How can a small helical protein cover a greasy patch while also satisfying the charged groups around it? The target, a response regulatory domain-containing protein from Actinomycetota, presents helices bearing leucines and a phenylalanine, bordered by histidine, lysine and acidic side chains. Burying the nonpolar surface is favorable, but burying a charge without a partner is costly.

Target sequence: MARDFTQSPVRVVIVDDHRLFVDALALLLGHDERLDVIGTASDGPTAIDLAVDGNAEVAVIDVRMPEVDGIETAKRLKKRSPETSVILVTGLDEPQIAVQAKEAGAVALLKKGALHDQLKEAIIAAASSRQLTKN

Starting binder, 78 residues: SSREERLARLNSLARDLIAFLRMVVGSDEFEGADEGVNKIKKFVEKKPADYLETEEGKRLYKEIRRLIRMYEEKRAAQ

Predicted starting complex, target first:
């Protein structure tokens, strides 16, 4: 039976090293009743702990972060929580990022300029795919 | 190195804020956007001198303020 996300919202974490951006995005997403932003983080290690401890279904992770970048964060998260779907977000048009995102196990790579139209549905799609494969 | 790193981080932040603002200005939905836009508006109105040190910073700052004004105009027309 298909999941009703308004009754069972997707547990989401948002990760970006810019607190102001992360807070603004969390506020925007929090108005969608299909989504439950369970936390935000401004670095990879904190994000991984948050996602694991909160049983995040989807992690939205910025690629470009200092010290531990989003590709590395995704790799570590997939090891610690293979069931958490990773969506990577980039502000740059770098050809190698798409290959690296796929190798890290991300289910999607989105440009920051397209987030409004694509992010919410990418999150729902990632959560729906997890449910379908658990049979 | 420290000054260059600080300016690079500020420019990176500014580009993220621009990305958010373009997202909400281009949207037909305003639900959930007001609080985020207000936070950004308060931040940039502190007028950090670092934005004005470089032409790139001035350009990014001007774009942020332009997008905030556009959002407020769309909001007021509702």
């Amino acid at each position: 039976m298909a999941r009703d996300f308004t009754q069972s919202p997707v547990r989401v974490v948002i990760v970006d090293d810019h607190r102001l951006f992360v807070d603004a995005l969390a506020l925007l997403l929090g108005h969608d009743e299909r989504l439950d932003v369970i936390g935000t983080a401004s670095d990879g290690p904190t994000a991984i702990d948050l996602a694991v401890d909160g049983n995040a279904e989807v992690a939205v992770i910025d690629v470009r972060m200092p010290e531990v970048d989003g590709i590395e964060t995704a790799k570590r998260l997939k090891k610690r929580s293979p069931e958490t779907s990773v969506i990577l977000v980039t502000g740059l048009d770098e050809p190698q990022i798409a290959v690296q995102a796929k190798e890290a196990g991300a289910v999607a790579l989105l440009k920051k300029g397209a987030l409004h139209d694509q992010l919410k549905e990418a999150i729902i799609a990632a959560a729906s795919s997890r449910q379908l494969t658990k049979n | 190195s420290s000054r260059e790193e600080r300016l690079a981080r500020l420019n990176s932040l500014a580009r993220d804020l621009i990305a958010f603002l373009r997202m909400v200005v281009g949207s037909d939905e305003f639900e959930g956007a007001d609080e985020g836009v207000n936070k950004i508006k308060k931040f940039v109105e502190k007028k950090p001198a670092d934005y004005l040190e470089t032409e790139e910073g001035k350009r990014l700052y001007k774009e942020i303020r332009r997008l905030i004004r556009m959002y407020e105009e769309k909001r007021a027309a509702q």

All structures and binding outcomes here are computed predictions, not measurements. Each round changes the binder and compares the variant with the incumbent, the best design so far.

## Round 1: L13I, D16G, E29A, G36S

Together, L13I, D16G, E29A and G36S greatly weaken predicted binding, leaving no reliable pose. In the incumbent, Leu13 rests on target His18, Glu29 pairs with target Lys120, and Gly36 grazes the surface. Binder Asp16 hydrogen-bonds to His18 and forms a salt bridge with target Lys112. Glycine can supply neither side-chain interaction, although four simultaneous changes obscure the cause.

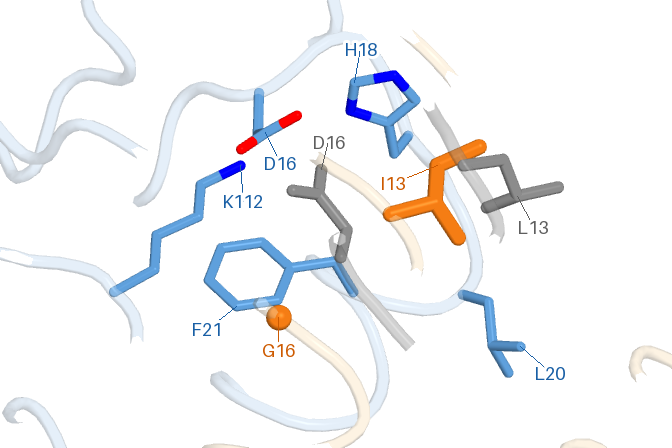
D16G and L13I near target Asp16, His18, Leu20, Phe21 and Lys112, with old side chains gray, new ones orange and target residues blue. Only one of the repeated predictions is pictured each time, with dashes for its possible hydrogen bonds; a bond that most other predictions lack is treated as absent in the text.

## Round 2: E29R, A33P

The E29R, A33P variant is predicted to bind less tightly than the incumbent. In the binder's loop, Arg29 trades the salt bridge to target Lys120 for one to Glu121, plus a backbone hydrogen bond. Pro33, like alanine, only brushes target Leu28, but may disturb the second helix, where Ile40 loses contact with target Leu20.

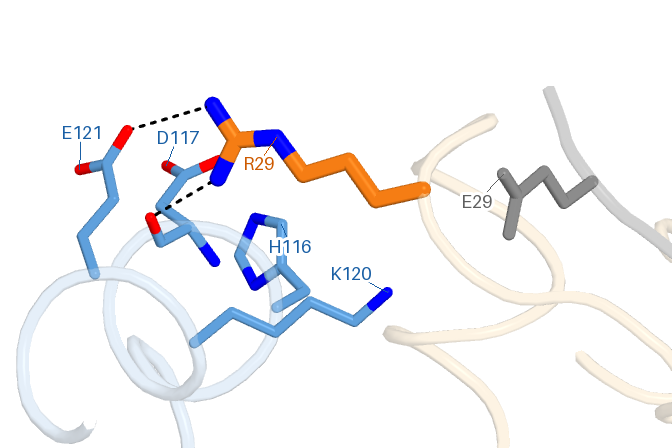
E29R near target His116, Asp117, Lys120 and Glu121, with the old binder laid onto the new pose.

## Round 3: G26K

With G26K, predicted affinity rises. Gly26, in the first helix, makes no lasting contact, whereas lysine reaches target His116 and packs against it. The added contact, or lysine's greater preference for helices, may explain the gain. This variant becomes the incumbent.

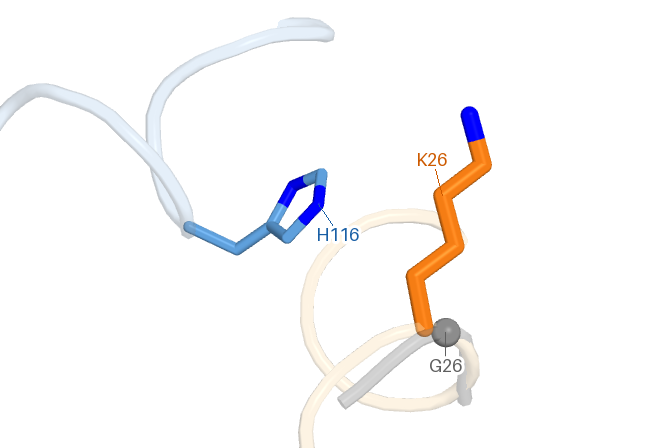
G26K beside target His116.

## Round 4: G36A, I40V

After G36A and I40V, computed binding is reduced. In the second helix, Ala36 gains packing against target Ala24, but Val40, one carbon shorter than isoleucine, scarcely reaches target Leu20. The loss may outweigh the gain.

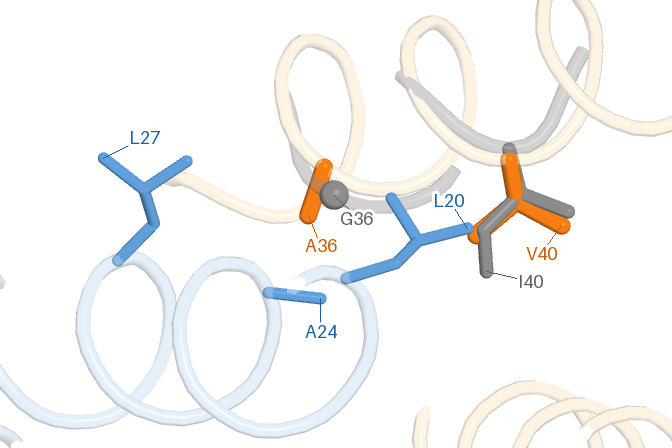
G36A and I40V with target Leu20, Ala24 and Leu27.

## Round 5: F20A, A33H

F20A with A33H yields a binder expected to grip far less firmly. Binder Phe20, on the first helix, spans target Phe21, Ala24, Leu25 and Leu28; alanine retains only Phe21. His33 now packs on Leu28, but binder Glu35 and Ile40 lose their packing. Removing the ring probably leaves the nonpolar patch poorly covered.

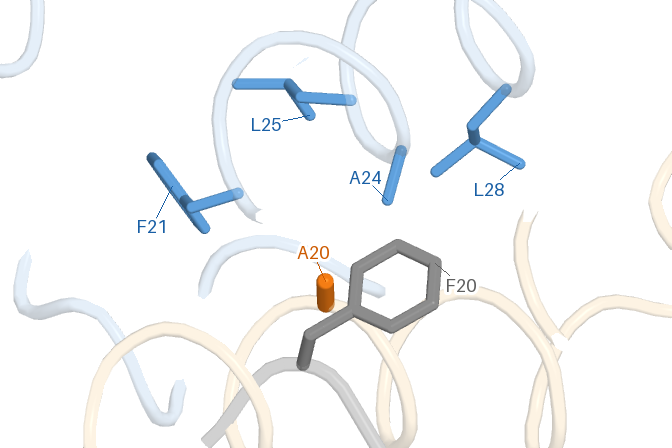
F20A facing target Phe21, Ala24, Leu25 and Leu28.

## Round 6: F20V, E35M

On this prediction, F20V and E35M would make binding much weaker. Val20 keeps target Phe21 and Ala24 but misses both leucines, while Met35 lies against target Leu27 as glutamate did. Binder Arg22 gains target His116 and Lys26 pairs with target Asp117, but the salt bridge from Glu29 disappears.

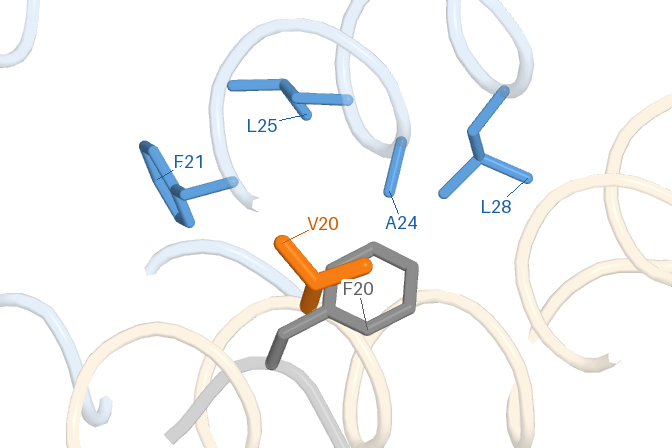
F20V with target Phe21, Ala24, Leu25 and Leu28.

## Round 7: E29Q

E29Q leaves predicted binding essentially unchanged. The salt bridge to target Lys120 becomes a hydrogen bond, suggesting that a neutral polar group serves about as well as a charge here. The incumbent stays, with Glu29.

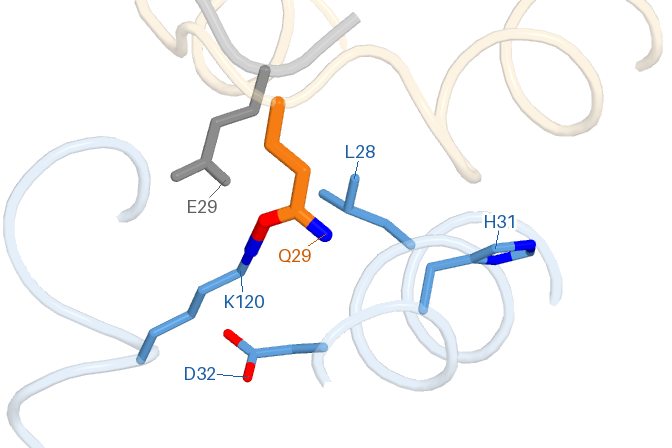
E29Q near target Leu28, His31, Asp32 and Lys120.

## Round 8: S12V, F20Y, E29A, E31M

The variant carrying S12V, F20Y, E29A and E31M binds far less tightly in the model, and its placement is uncertain. Valine cannot reproduce Ser12's hydrogen bond to target His18, nor alanine the bridge to Lys120. Tyr20 would bring a hydroxyl into nonpolar surroundings, and Met31 replaces a glutamate that skims target His31. No single change can be blamed.

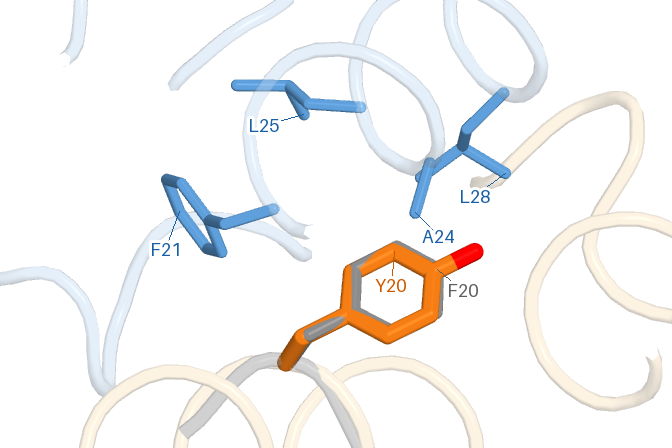
F20Y laid onto the earlier pose, with target Phe21, Ala24, Leu25 and Leu28.

## Round 9: F20V

With F20V alone, predicted affinity falls sharply. Valine touches target Phe21, Ala24 and Leu25 but not Leu28. As in round 6, binder Arg22 gains His116 and Glu29 loses its salt bridge. In this incumbent, the large ring appears important for covering the patch.

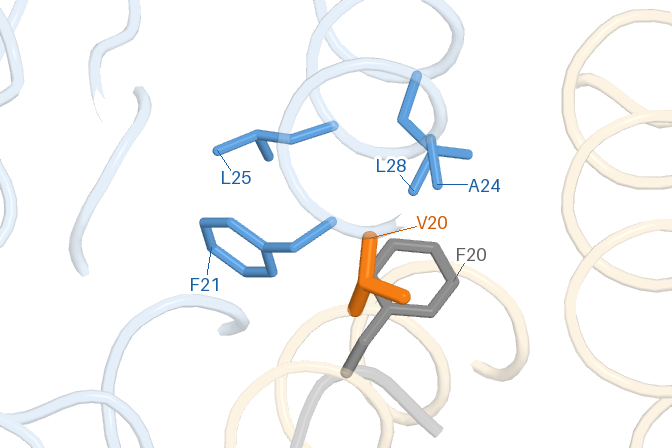
F20V opposite target Phe21, Ala24, Leu25 and Leu28.

## Round 10: E35L

Modelled binding declines after E35L. Leucine might seem a natural partner for target Leu27, but the carbon chain of binder Glu35 already packs there. The contacts do not explain the decline.

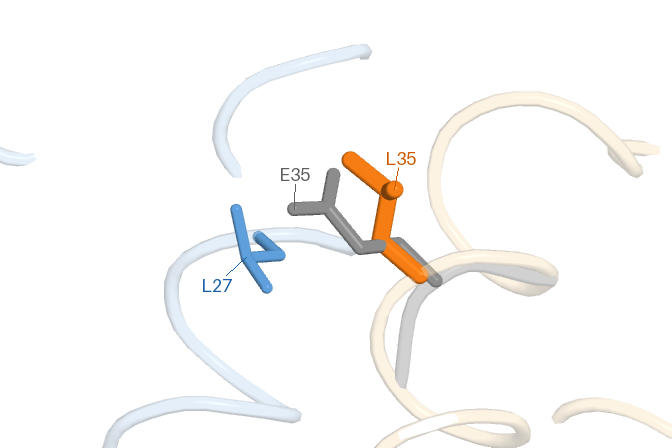
E35L beside target Leu27.

## Round 11: D16F, G32Y

D16F and G32Y give a binder predicted to hold far less firmly, with no dependable pose. Phenylalanine removes binder Asp16's polar links to target His18 and Lys112. Tyrosine adds bulk where Gly32 lies near target Leu27, Leu28 and His31. Either could be disruptive.

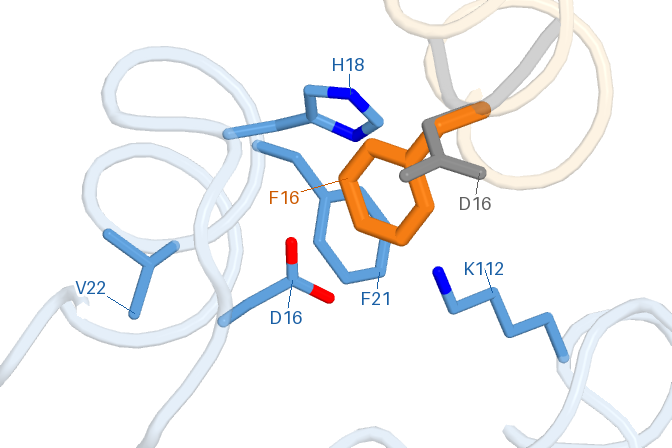
D16F laid onto the earlier pose, with target Asp16, His18, Phe21, Val22 and Lys112.

## Round 12: D16N

D16N is predicted to make binding much weaker, again without a credible pose. Asparagine nearly matches aspartate in shape but cannot form a salt bridge with target Lys112. The charge therefore seems essential, even though target Asp16 and Asp62 lie close enough to repel it. Contrast round 7, where replacing an acid with its amide makes little predicted difference.

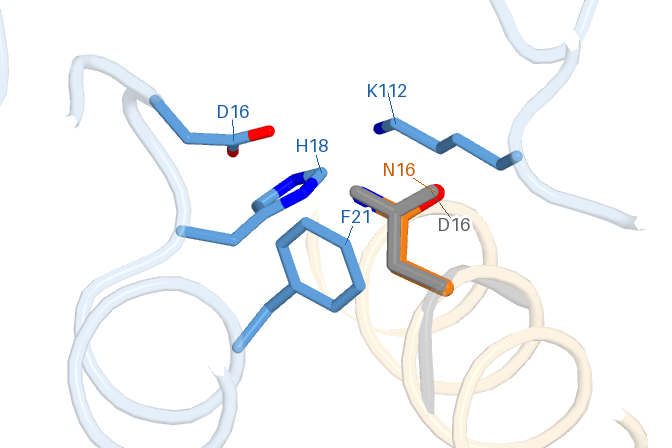
D16N laid onto the earlier pose, with target Asp16, His18, Phe21 and Lys112.

## Round 13: L17N, K39Y

L17N and K39Y severely weaken computed binding, and no trustworthy pose emerges. Binder Leu17 packs against target Leu20 and Phe21, a poor setting for a polar amide. Lys39 lies along target Leu20 and Leu27, where a rigid ring may fit less easily. Their effects cannot be separated.

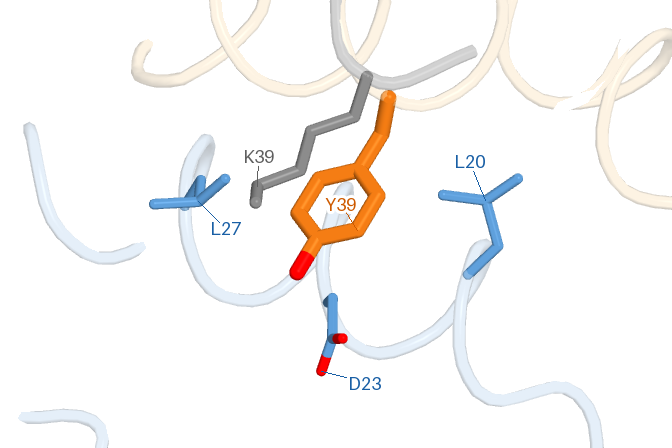
K39Y laid onto the earlier pose, with target Leu20, Asp23 and Leu27.

## Round 14: K26A, F30Y, E31K, E35L

The K26A, F30Y, E31K, E35L variant is expected to bind much less tightly. Ala26 still meets target His116, Lys31 packs more fully on target His31, Leu35 keeps Leu27, and position 30 still lacks a stable contact. Binder Ile40 loses target Leu20, but the contacts hardly account for so large a drop.

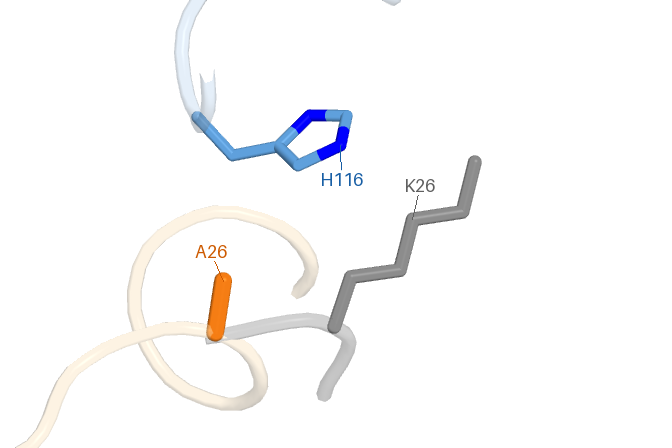
K26A beside target His116.

## Round 15: S12P, I40L

With S12P and I40L, predicted affinity falls steeply and the pose is unresolved. Proline removes Ser12's hydrogen bond to target His18 and may kink the first helix. Leucine alters the branching of the side chain facing target Leu20. Neither change is tested alone.

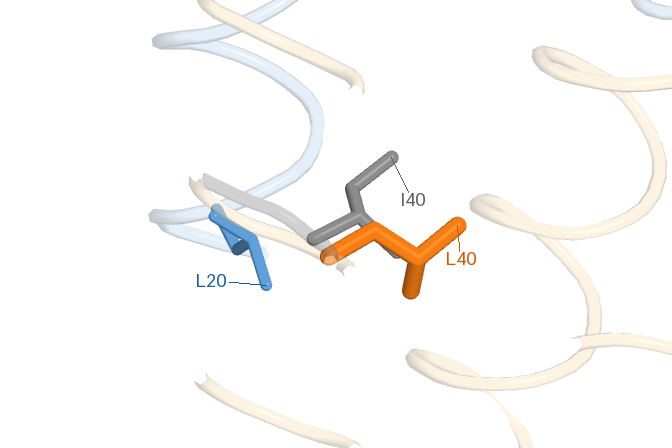
I40L laid onto the earlier pose, with target Leu20.

## Round 16: L13G, A19S, E29Q, G36A

After L13G, A19S, E29Q and G36A, predicted binding improves. Gly13 largely releases target His18, which binder Leu17 now touches. Ser19 packs on target Lys112, as alanine did. Gln29 hydrogen-bonds to target Lys120 and the backbone of Leu28, and packs against that leucine. Ala36 settles onto target Ala24 and Leu27, this time with Ile40 retained. The fit may be closer overall, but the credit belongs to the group. All four changes enter the incumbent.

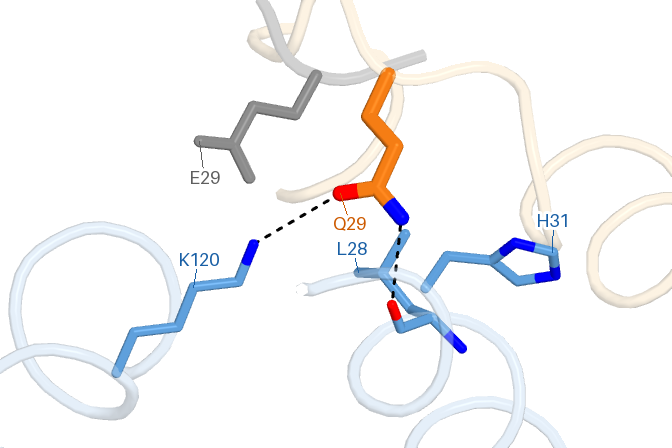
E29Q with target Leu28, His31 and Lys120.

## Round 17: F20V, E35L

F20V and E35L yield a binder predicted to grip more firmly than the incumbent, and both are kept. Val20 retains target Phe21 and Ala24 but gives up Leu28, while Leu35 stays on Leu27. Binder Ser19 gains a hydrogen bond to the backbone of target Lys112, Arg22 meets His116, and Lys26 pairs with Asp117; Ile40 leaves target Leu20.

Each change alone lowers predicted binding in the earlier background, and the Arg22 and Lys26 contacts also appear in round 6, so they cannot explain the reversal by themselves. Perhaps the round 16 changes let the binder seat well around a smaller residue 20.

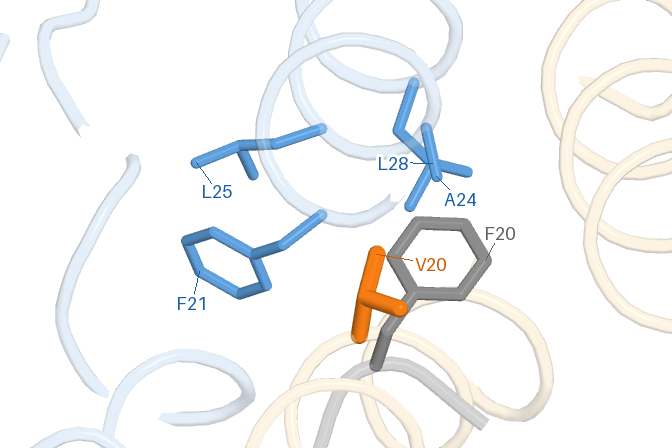
F20V near target Phe21, Ala24, Leu25 and Leu28.

## What the target asks of a binder

The best design comes from round 17 and carries L13G, A19S, F20V, G26K, E29Q, E35L and G36A. Its interface is confidently modelled, and its predicted binding is far better than the starting design's.

Final sequence: SSREERLARLNSGARDLISVLRMVVKSDQFEGADLAVNKIKKFVEKKPADYLETEEGKRLYKEIRRLIRMYEEKRAAQ

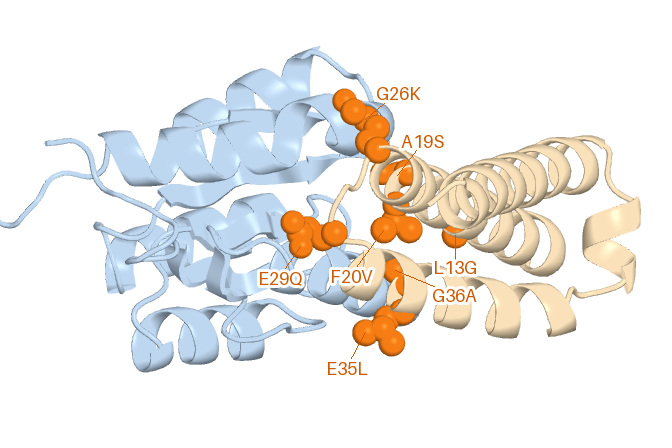
The final complex, with the target pale blue, the binder pale orange and side chains that differ from the start as orange spheres.

The predictions favor aspartate at binder position 16, engaging target His18 and Lys112. Beside it, they favor nonpolar coverage: binder Leu17 and Phe43 on target Leu20, Val20 on Phe21 and Ala24, Met23 on Leu25 and Leu115, and Val24 on Leu28. On the second helix, Leu35 and Lys39 cover target Leu27, and the small Ala36 fits against Ala24. At the rim, they favor lysine at binder position 26, near target His116 and Asp117, while position 29 accepts neutral glutamine.

Above all, they argue against neutralizing binder Asp16. Prolines in the helices, a polar residue at 17, bulk at 32 and replacements for Ile40 are also suspect, though each is tried only alongside other changes. Positions 20 and 35 depend on context: phenylalanine and glutamate are preferred in the earlier background, and valine and leucine are favored only as a pair, with the round 16 changes in place.